# Tuning a minibinder against a Salinimicrobium DUF1735 protein

The target was a DUF1735 domain-containing protein from Salinimicrobium, possibly a single domain of it. Its binding site combined a largely hydrophobic helix with a surface of strands, loops and short acidic helices.

Target sequence: MNCMNMPPTKYLFKIAFLLLLVSLTSCVKDVDLNQAEEIVIPPTAAIDLIYFDLTSDEFILGPGGNLRAVDESRLDFLDDDYIQTGLMRADFNFRFINSFENAFKINILFRSPTNAIRYQIPIEIPAGSMEAPAVIDYTEIVDNSQIDKIRKSIKVSIDIDMLEDPVVTEGSLQLKSKGTYYFEFK

Starting binder, 91 residues: DNYHMSESGKQLMKAIQIRKNIEAIIEISLNYLNSVDIITDYVEEKTKQMESEKEKKELREKGIMILFELMIIAVSIIAKLLQEIVDILNQ

The binder had an N-terminal loop and two helices. The loop ran along a target strand at Ala46 to Asp48, and the beginning of helix 1 met target Ile39, Pro42 and Phe77. The rest of helix 1 joined helix 2 in holding the target helix bearing Phe13, Phe17 and Leu24.

All structures and outcomes here came from computational prediction, and none was measured.

## Trial 1: Y3W/E23K

With Y3W/E23K in place, the target was predicted to be engaged better than by the starting design. In the binder's loop, Tyr3 had only grazed target Asp48. The larger tryptophan made a backbone hydrogen bond to target Tyr51 and lay against that residue, Asn93 to Arg95, and Lys176 to Lys178. In helix 1, Glu23 had lacked a steady partner, whereas Lys23 formed a salt bridge with target Asp80.

Either the broader packing or the complementary charge could explain the gain. This variant became the current lead.

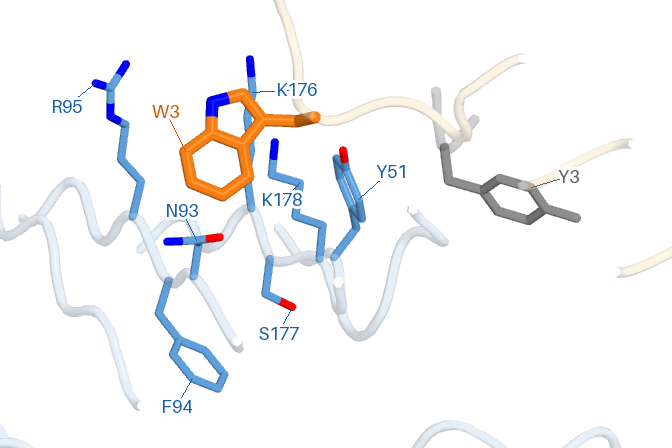
Y3W with target Tyr51, Phe94, Arg95 and Lys178, showing the old side chain in gray, the new one in orange and target residues in blue. The close-ups each come from a single predicted structure, whose polar contacts are dashed; only those that persist from model to model count as bonds in the text.

## Trial 2: Y32Q/E44M

Our calculations indicated that Y32Q/E44M strongly disfavored complex formation relative to the current lead. In helix 1, Tyr32 had rested on target Phe17, while Glu44 had no lasting contact. The variant could not be placed reliably, so the loss of aromatic packing was only a plausible cause. Neither change was kept.

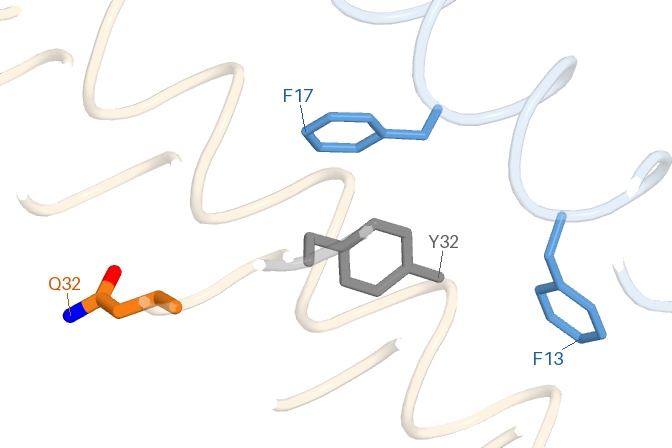
Y32Q with target Phe13 and Phe17.

## Trial 3: L12E/F68M/L89Y

Binding was modelled for L12E/F68M/L89Y, which hurt it severely, and the current lead stood. Leu12 in helix 1 had nestled among target Ile41, Pro42, Ala45 and Phe183. In helix 2, Phe68 had brushed target Phe13, and Leu89 had met target Val31 and Ile39.

No dependable complex emerged. Burying a charge among nonpolar groups is costly, which made binder Glu12 a likely, though unproven, cause.

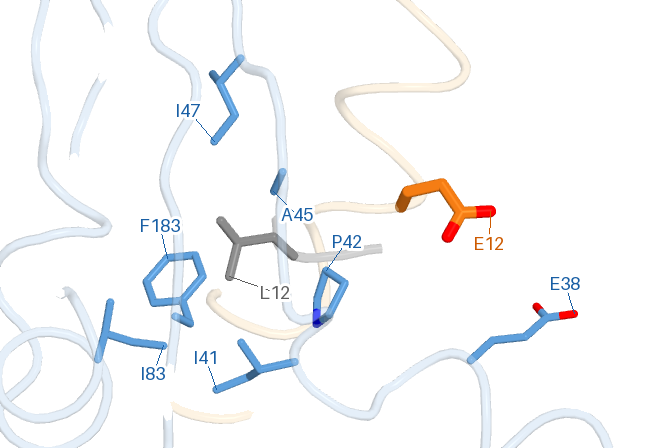
L12E with target Ile41, Pro42, Ala45 and Phe183.

## Trial 4: L12N/I16L/R19K

The L12N/I16L/R19K variant was expected to bind far less tightly than the current lead and was dropped. Within helix 1, it put a polar amide at the hydrophobic position 12 and reshaped Ile16, which had touched target Phe77 and Ile83. It also replaced Arg19, which had paired with target Asp80 and leaned on target Tyr82. Any of these could have mattered, and the new contacts were too uncertain to read.

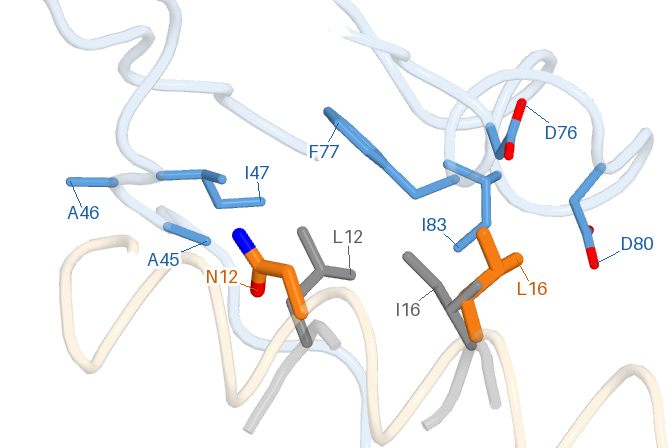
L12N and I16L with target Ala45, Ile47, Phe77 and Ile83.

## Trial 5: S8W/I16F/L89I

With S8W/I16F/L89I, predicted engagement was far worse than for the current lead, which was retained. Ser8 in helix 1 had hydrogen-bonded to the backbone of target Thr44. Tryptophan removed that hydroxyl and added bulk, while phenylalanine at binder position 16 may have crowded target Phe77 and Ile83. L89I altered the branching beside target Val31. Without a trustworthy model of the complex, crowding remained a guess.

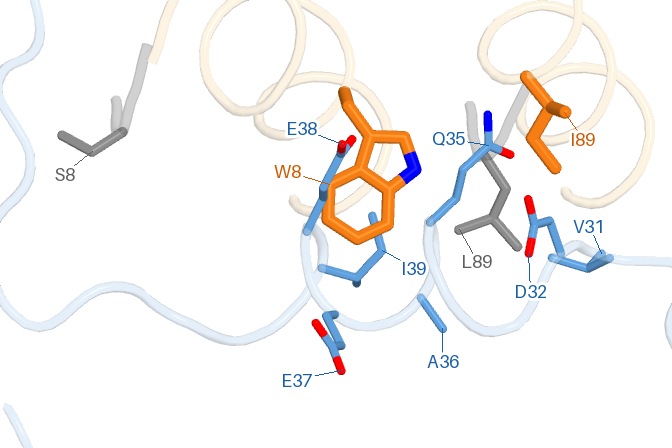
S8W and L89I with target Val31, Gln35, Glu38 and Ile39.

## Trial 6: W3Y/K23E/I73K

Calculations indicated that W3Y/K23E/I73K strongly disfavored the complex, leaving the current lead in place. Binder Tyr3 only skimmed the target, Glu23 lost the bridge to target Asp80, and binder Asn2 lost its backbone hydrogen bond to target Lys178. Position 73 in helix 2 made no steady contact with either side chain. Undoing the first trial probably explained the drop, although I73K may have contributed.

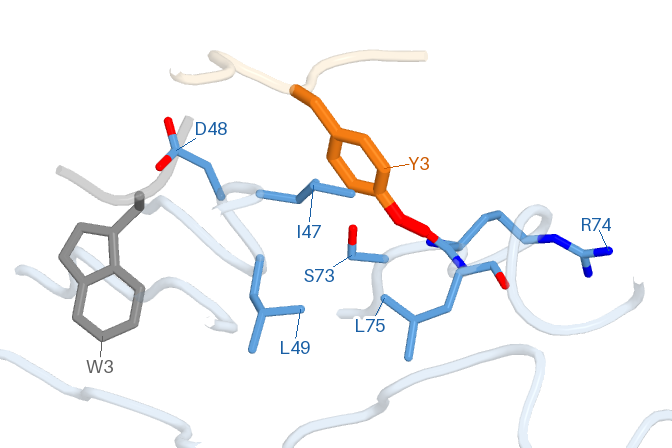
W3Y with target Asp48, Leu49 and Ser73.

## Trial 7: H4G/S35A

Binding was computed for H4G/S35A, which neither helped nor hurt appreciably. His4 in the binder's loop had scarcely reached target Tyr51, and glycine had no stable contact. Neither serine nor alanine at position 35 in helix 1 engaged the target. Both original side chains seemed dispensable, but the current lead stayed unchanged.

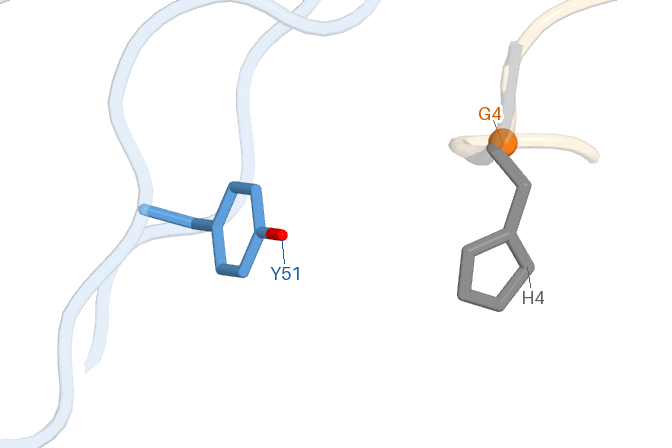
H4G with target Tyr51.

## Trial 8: I16V/F68M/I78V

The I16V/F68M/I78V variant was predicted to bind more tightly than the current lead. Binder Val16 kept its contacts with target Phe77 and Ile83. In helix 2, flexible Met68 settled against target Phe13, which phenylalanine had hardly reached, and Val78 met target Leu21 and Leu24 instead of Phe17 and Leu21. Binder Met71 and Ala74 gained target Phe13 and Phe17, respectively, while binder Leu12 traded target Ile41 for Phe77.

Slimmer hydrophobic side chains may have let the helices fit together more closely, though no single change could be credited. All three were carried forward.

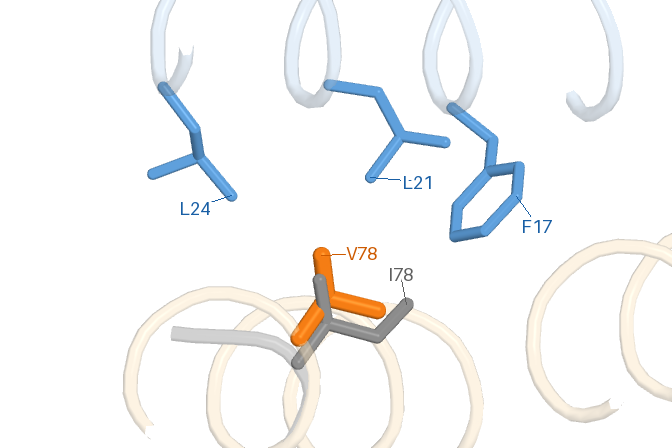
I78V with target Phe17, Leu21 and Leu24.

## Trial 9: L12I/K23R

With L12I/K23R in place, modelled engagement fell far below that of the current lead, and the pair was discarded. Binder Ile12 kept leucine's partners and added target Ile41, and Arg23 still bridged to target Asp80. Nearby, binder Gln11 and Met13 lost their packing against target Pro42 and Ile47, respectively. These modest shifts did not readily explain so large a drop.

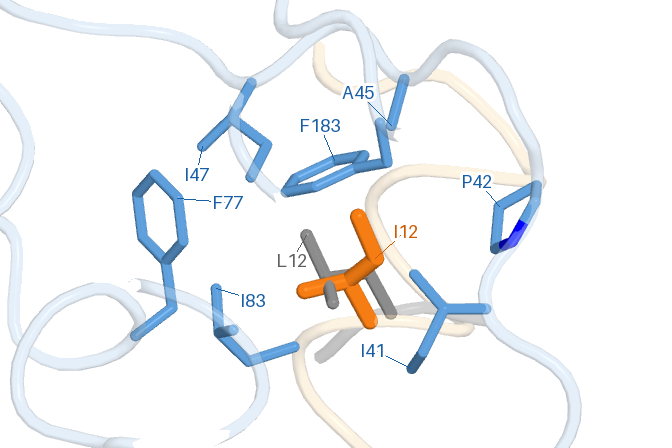
L12I with target Ile41, Pro42, Ala45, Phe77 and Phe183.

## Trial 10: Q11Y/M68Q

Our calculations indicated that Q11Y/M68Q disfavored complex formation, so the current lead remained. Gln11 in helix 1 had hydrogen-bonded to the target backbone at Glu37 and Val40. Tyrosine bonded at Glu38 and Val40 instead, and binder Lys14 lost its salt bridge to target Glu38. Binder Gln68 still touched target Phe13, but a polar amide probably suited that ring less well than methionine. Either change could have been responsible.

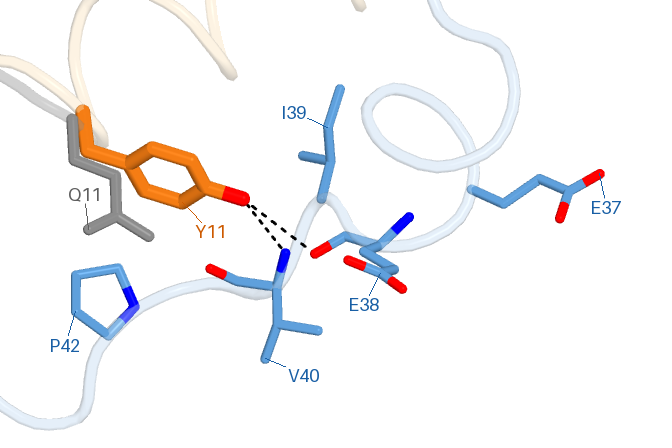
Q11Y with target Glu37, Glu38, Val40 and Pro42.

## Trial 11: A15Y/K23Q/A79P

Predicted binding suffered greatly with A15Y/K23Q/A79P, and the current lead was kept. In helix 1, Tyr15 reached beyond target Ile39 to Ile41, Tyr82 and Ile83, but neutral Gln23 lost the bridge to target Asp80. Binder Pro79 still met target Leu24, although proline lacks a backbone hydrogen-bond donor and may have strained helix 2. Extra contacts at one position did not ensure a better design.

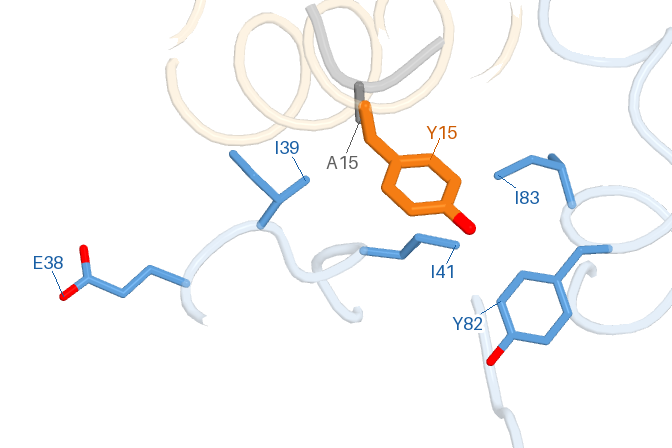
A15Y with target Ile39, Ile41, Tyr82 and Ile83.

## Trial 12: N2S/V75I

The N2S/V75I variant was expected to bind about as tightly as the current lead and was not adopted. Ser2 in the binder's loop preserved the hydrogen bond to target Lys178, presumably because it used the backbone. In helix 2, Ile75 added target Leu21 and Leu24 to valine's partners, Phe17 and Leu20, with no evident net benefit.

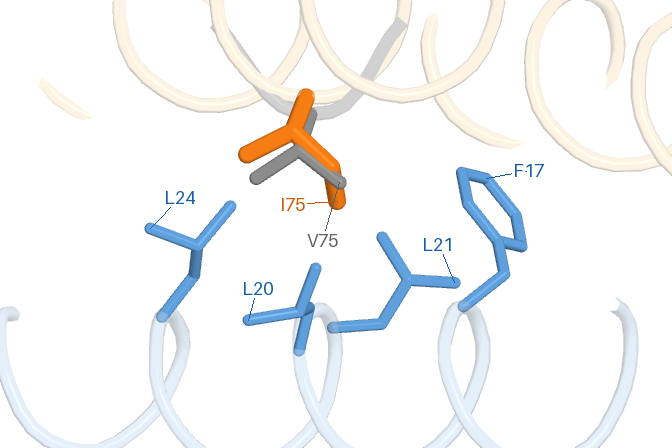
V75I with target Phe17, Leu20, Leu21 and Leu24.

## Trial 13: D1E/I18T/D37L

With D1E/I18T/D37L, the target was predicted to be engaged far worse than by the current lead, which stood. Asp37 in helix 1 had formed salt bridges with target Lys10 and Lys14. Leucine made neither, and binder Asp41 also lost its bridge to target Lys10. Binder position 1 still lacked a steady partner, and Thr18 retained the contact with target Ile39. Lost charge pairing seemed the likeliest cause, though the more polar threonine could have added to it.

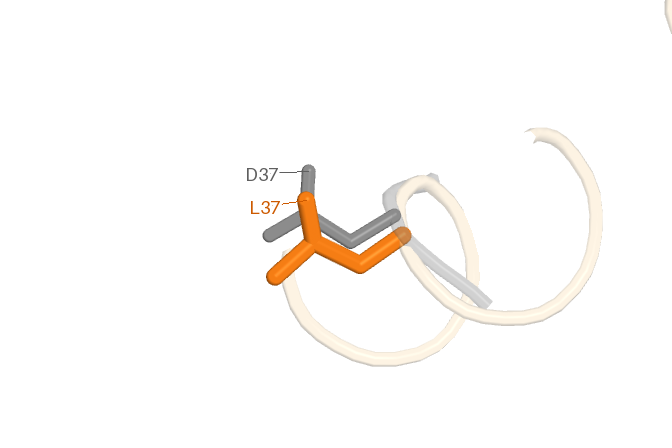
D37L on the binder, with no target residue near enough to be drawn.

## Trial 14: R19E/S29V/V75I

Calculations indicated that R19E/S29V/V75I heavily disfavored the complex compared with the current lead, and it was set aside. Binder Arg19 had paired with target Asp80, which glutamate would tend to repel, and Ser29 in helix 1 had lain against target Phe17. The variant's placement was uncertain. Since V75I had been tolerated alongside N2S, suspicion fell on the other two changes.

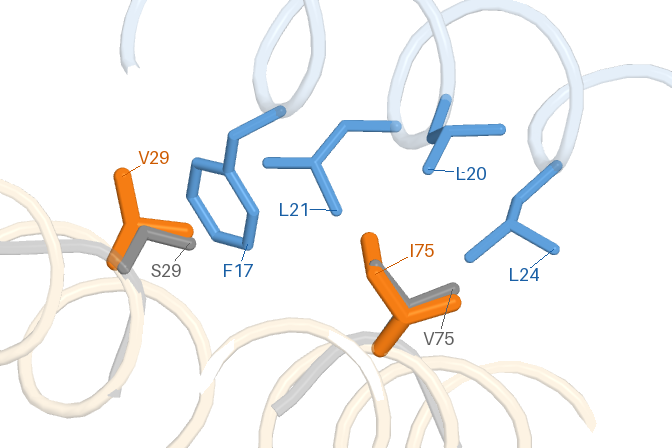
V75I and S29V with target Phe17, Leu20, Leu21 and Leu24.

## Trial 15: M5K/K20E

Binding was modelled for M5K/K20E, which hurt it badly relative to the current lead. Met5 in the binder's loop had covered target Ile47, and Lys20 in helix 1 had just reached target Asp76. No reliable arrangement was found, but a charge on a hydrophobic contact and an acid beside an acidic patch were both plausible liabilities. Neither change was kept.

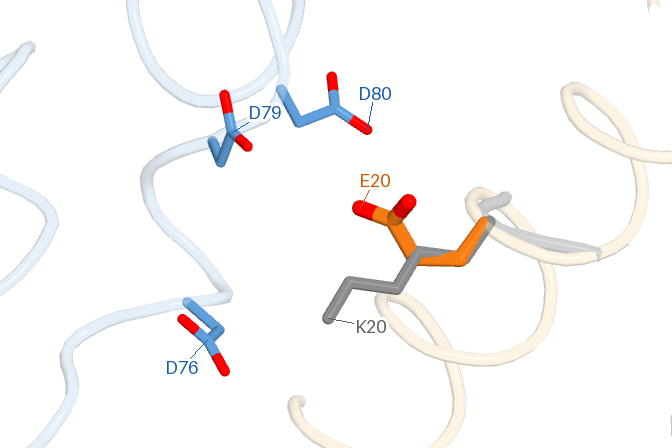
K20E with target Asp76, Asp79 and Asp80.

## The resulting design

The best design came from trial 8 and carried Y3W/I16V/E23K/F68M/I78V. It was predicted to engage the target far better than the starting binder, through a confidently modelled interface.

Final sequence: DNWHMSESGKQLMKAVQIRKNIKAIIEISLNYLNSVDIITDYVEEKTKQMESEKEKKELREKGIMILMELMIIAVSIVAKLLQEIVDILNQ

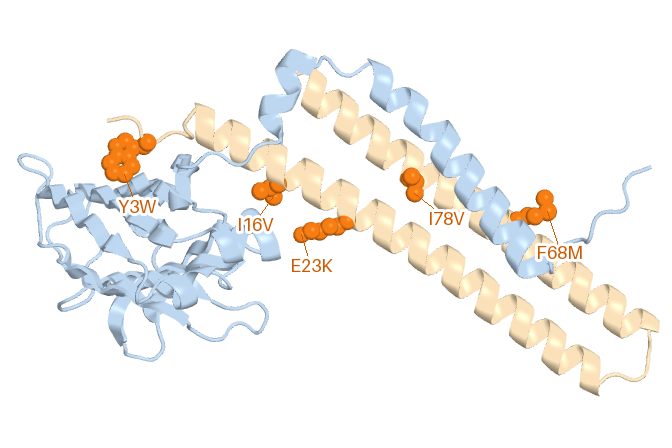
The whole final complex, with the target in pale blue, the binder in pale orange and side chains that differ from the start as orange spheres.

## What this target wants from a binder

Because changes came in groups, preferences at single positions were inferred. Near the binder's N-terminus, the predictions favored tryptophan at 3 against the target's strands, hydrophobic Met5, Leu12 and Val16, and hydrogen bonds from Ser8 and Gln11 to the target backbone. They also favored complementary charges along helix 1: Arg19 and Lys23 facing target Asp80, binder Lys14 facing target Glu38, and Asp37 and Asp41 facing the target's Lys10 and Lys14 patch.

Along the target's hydrophobic helix, the favored binder kept aromatic Tyr32 and offered moderately sized nonpolar side chains, including Met68, Met71, Val78 and either valine or isoleucine at 75. The predictions argued against variants that replaced binder Leu12, removed or reversed the paired charges, made hydrophobic contacts polar, added bulky rings early in helix 1 or put proline into helix 2.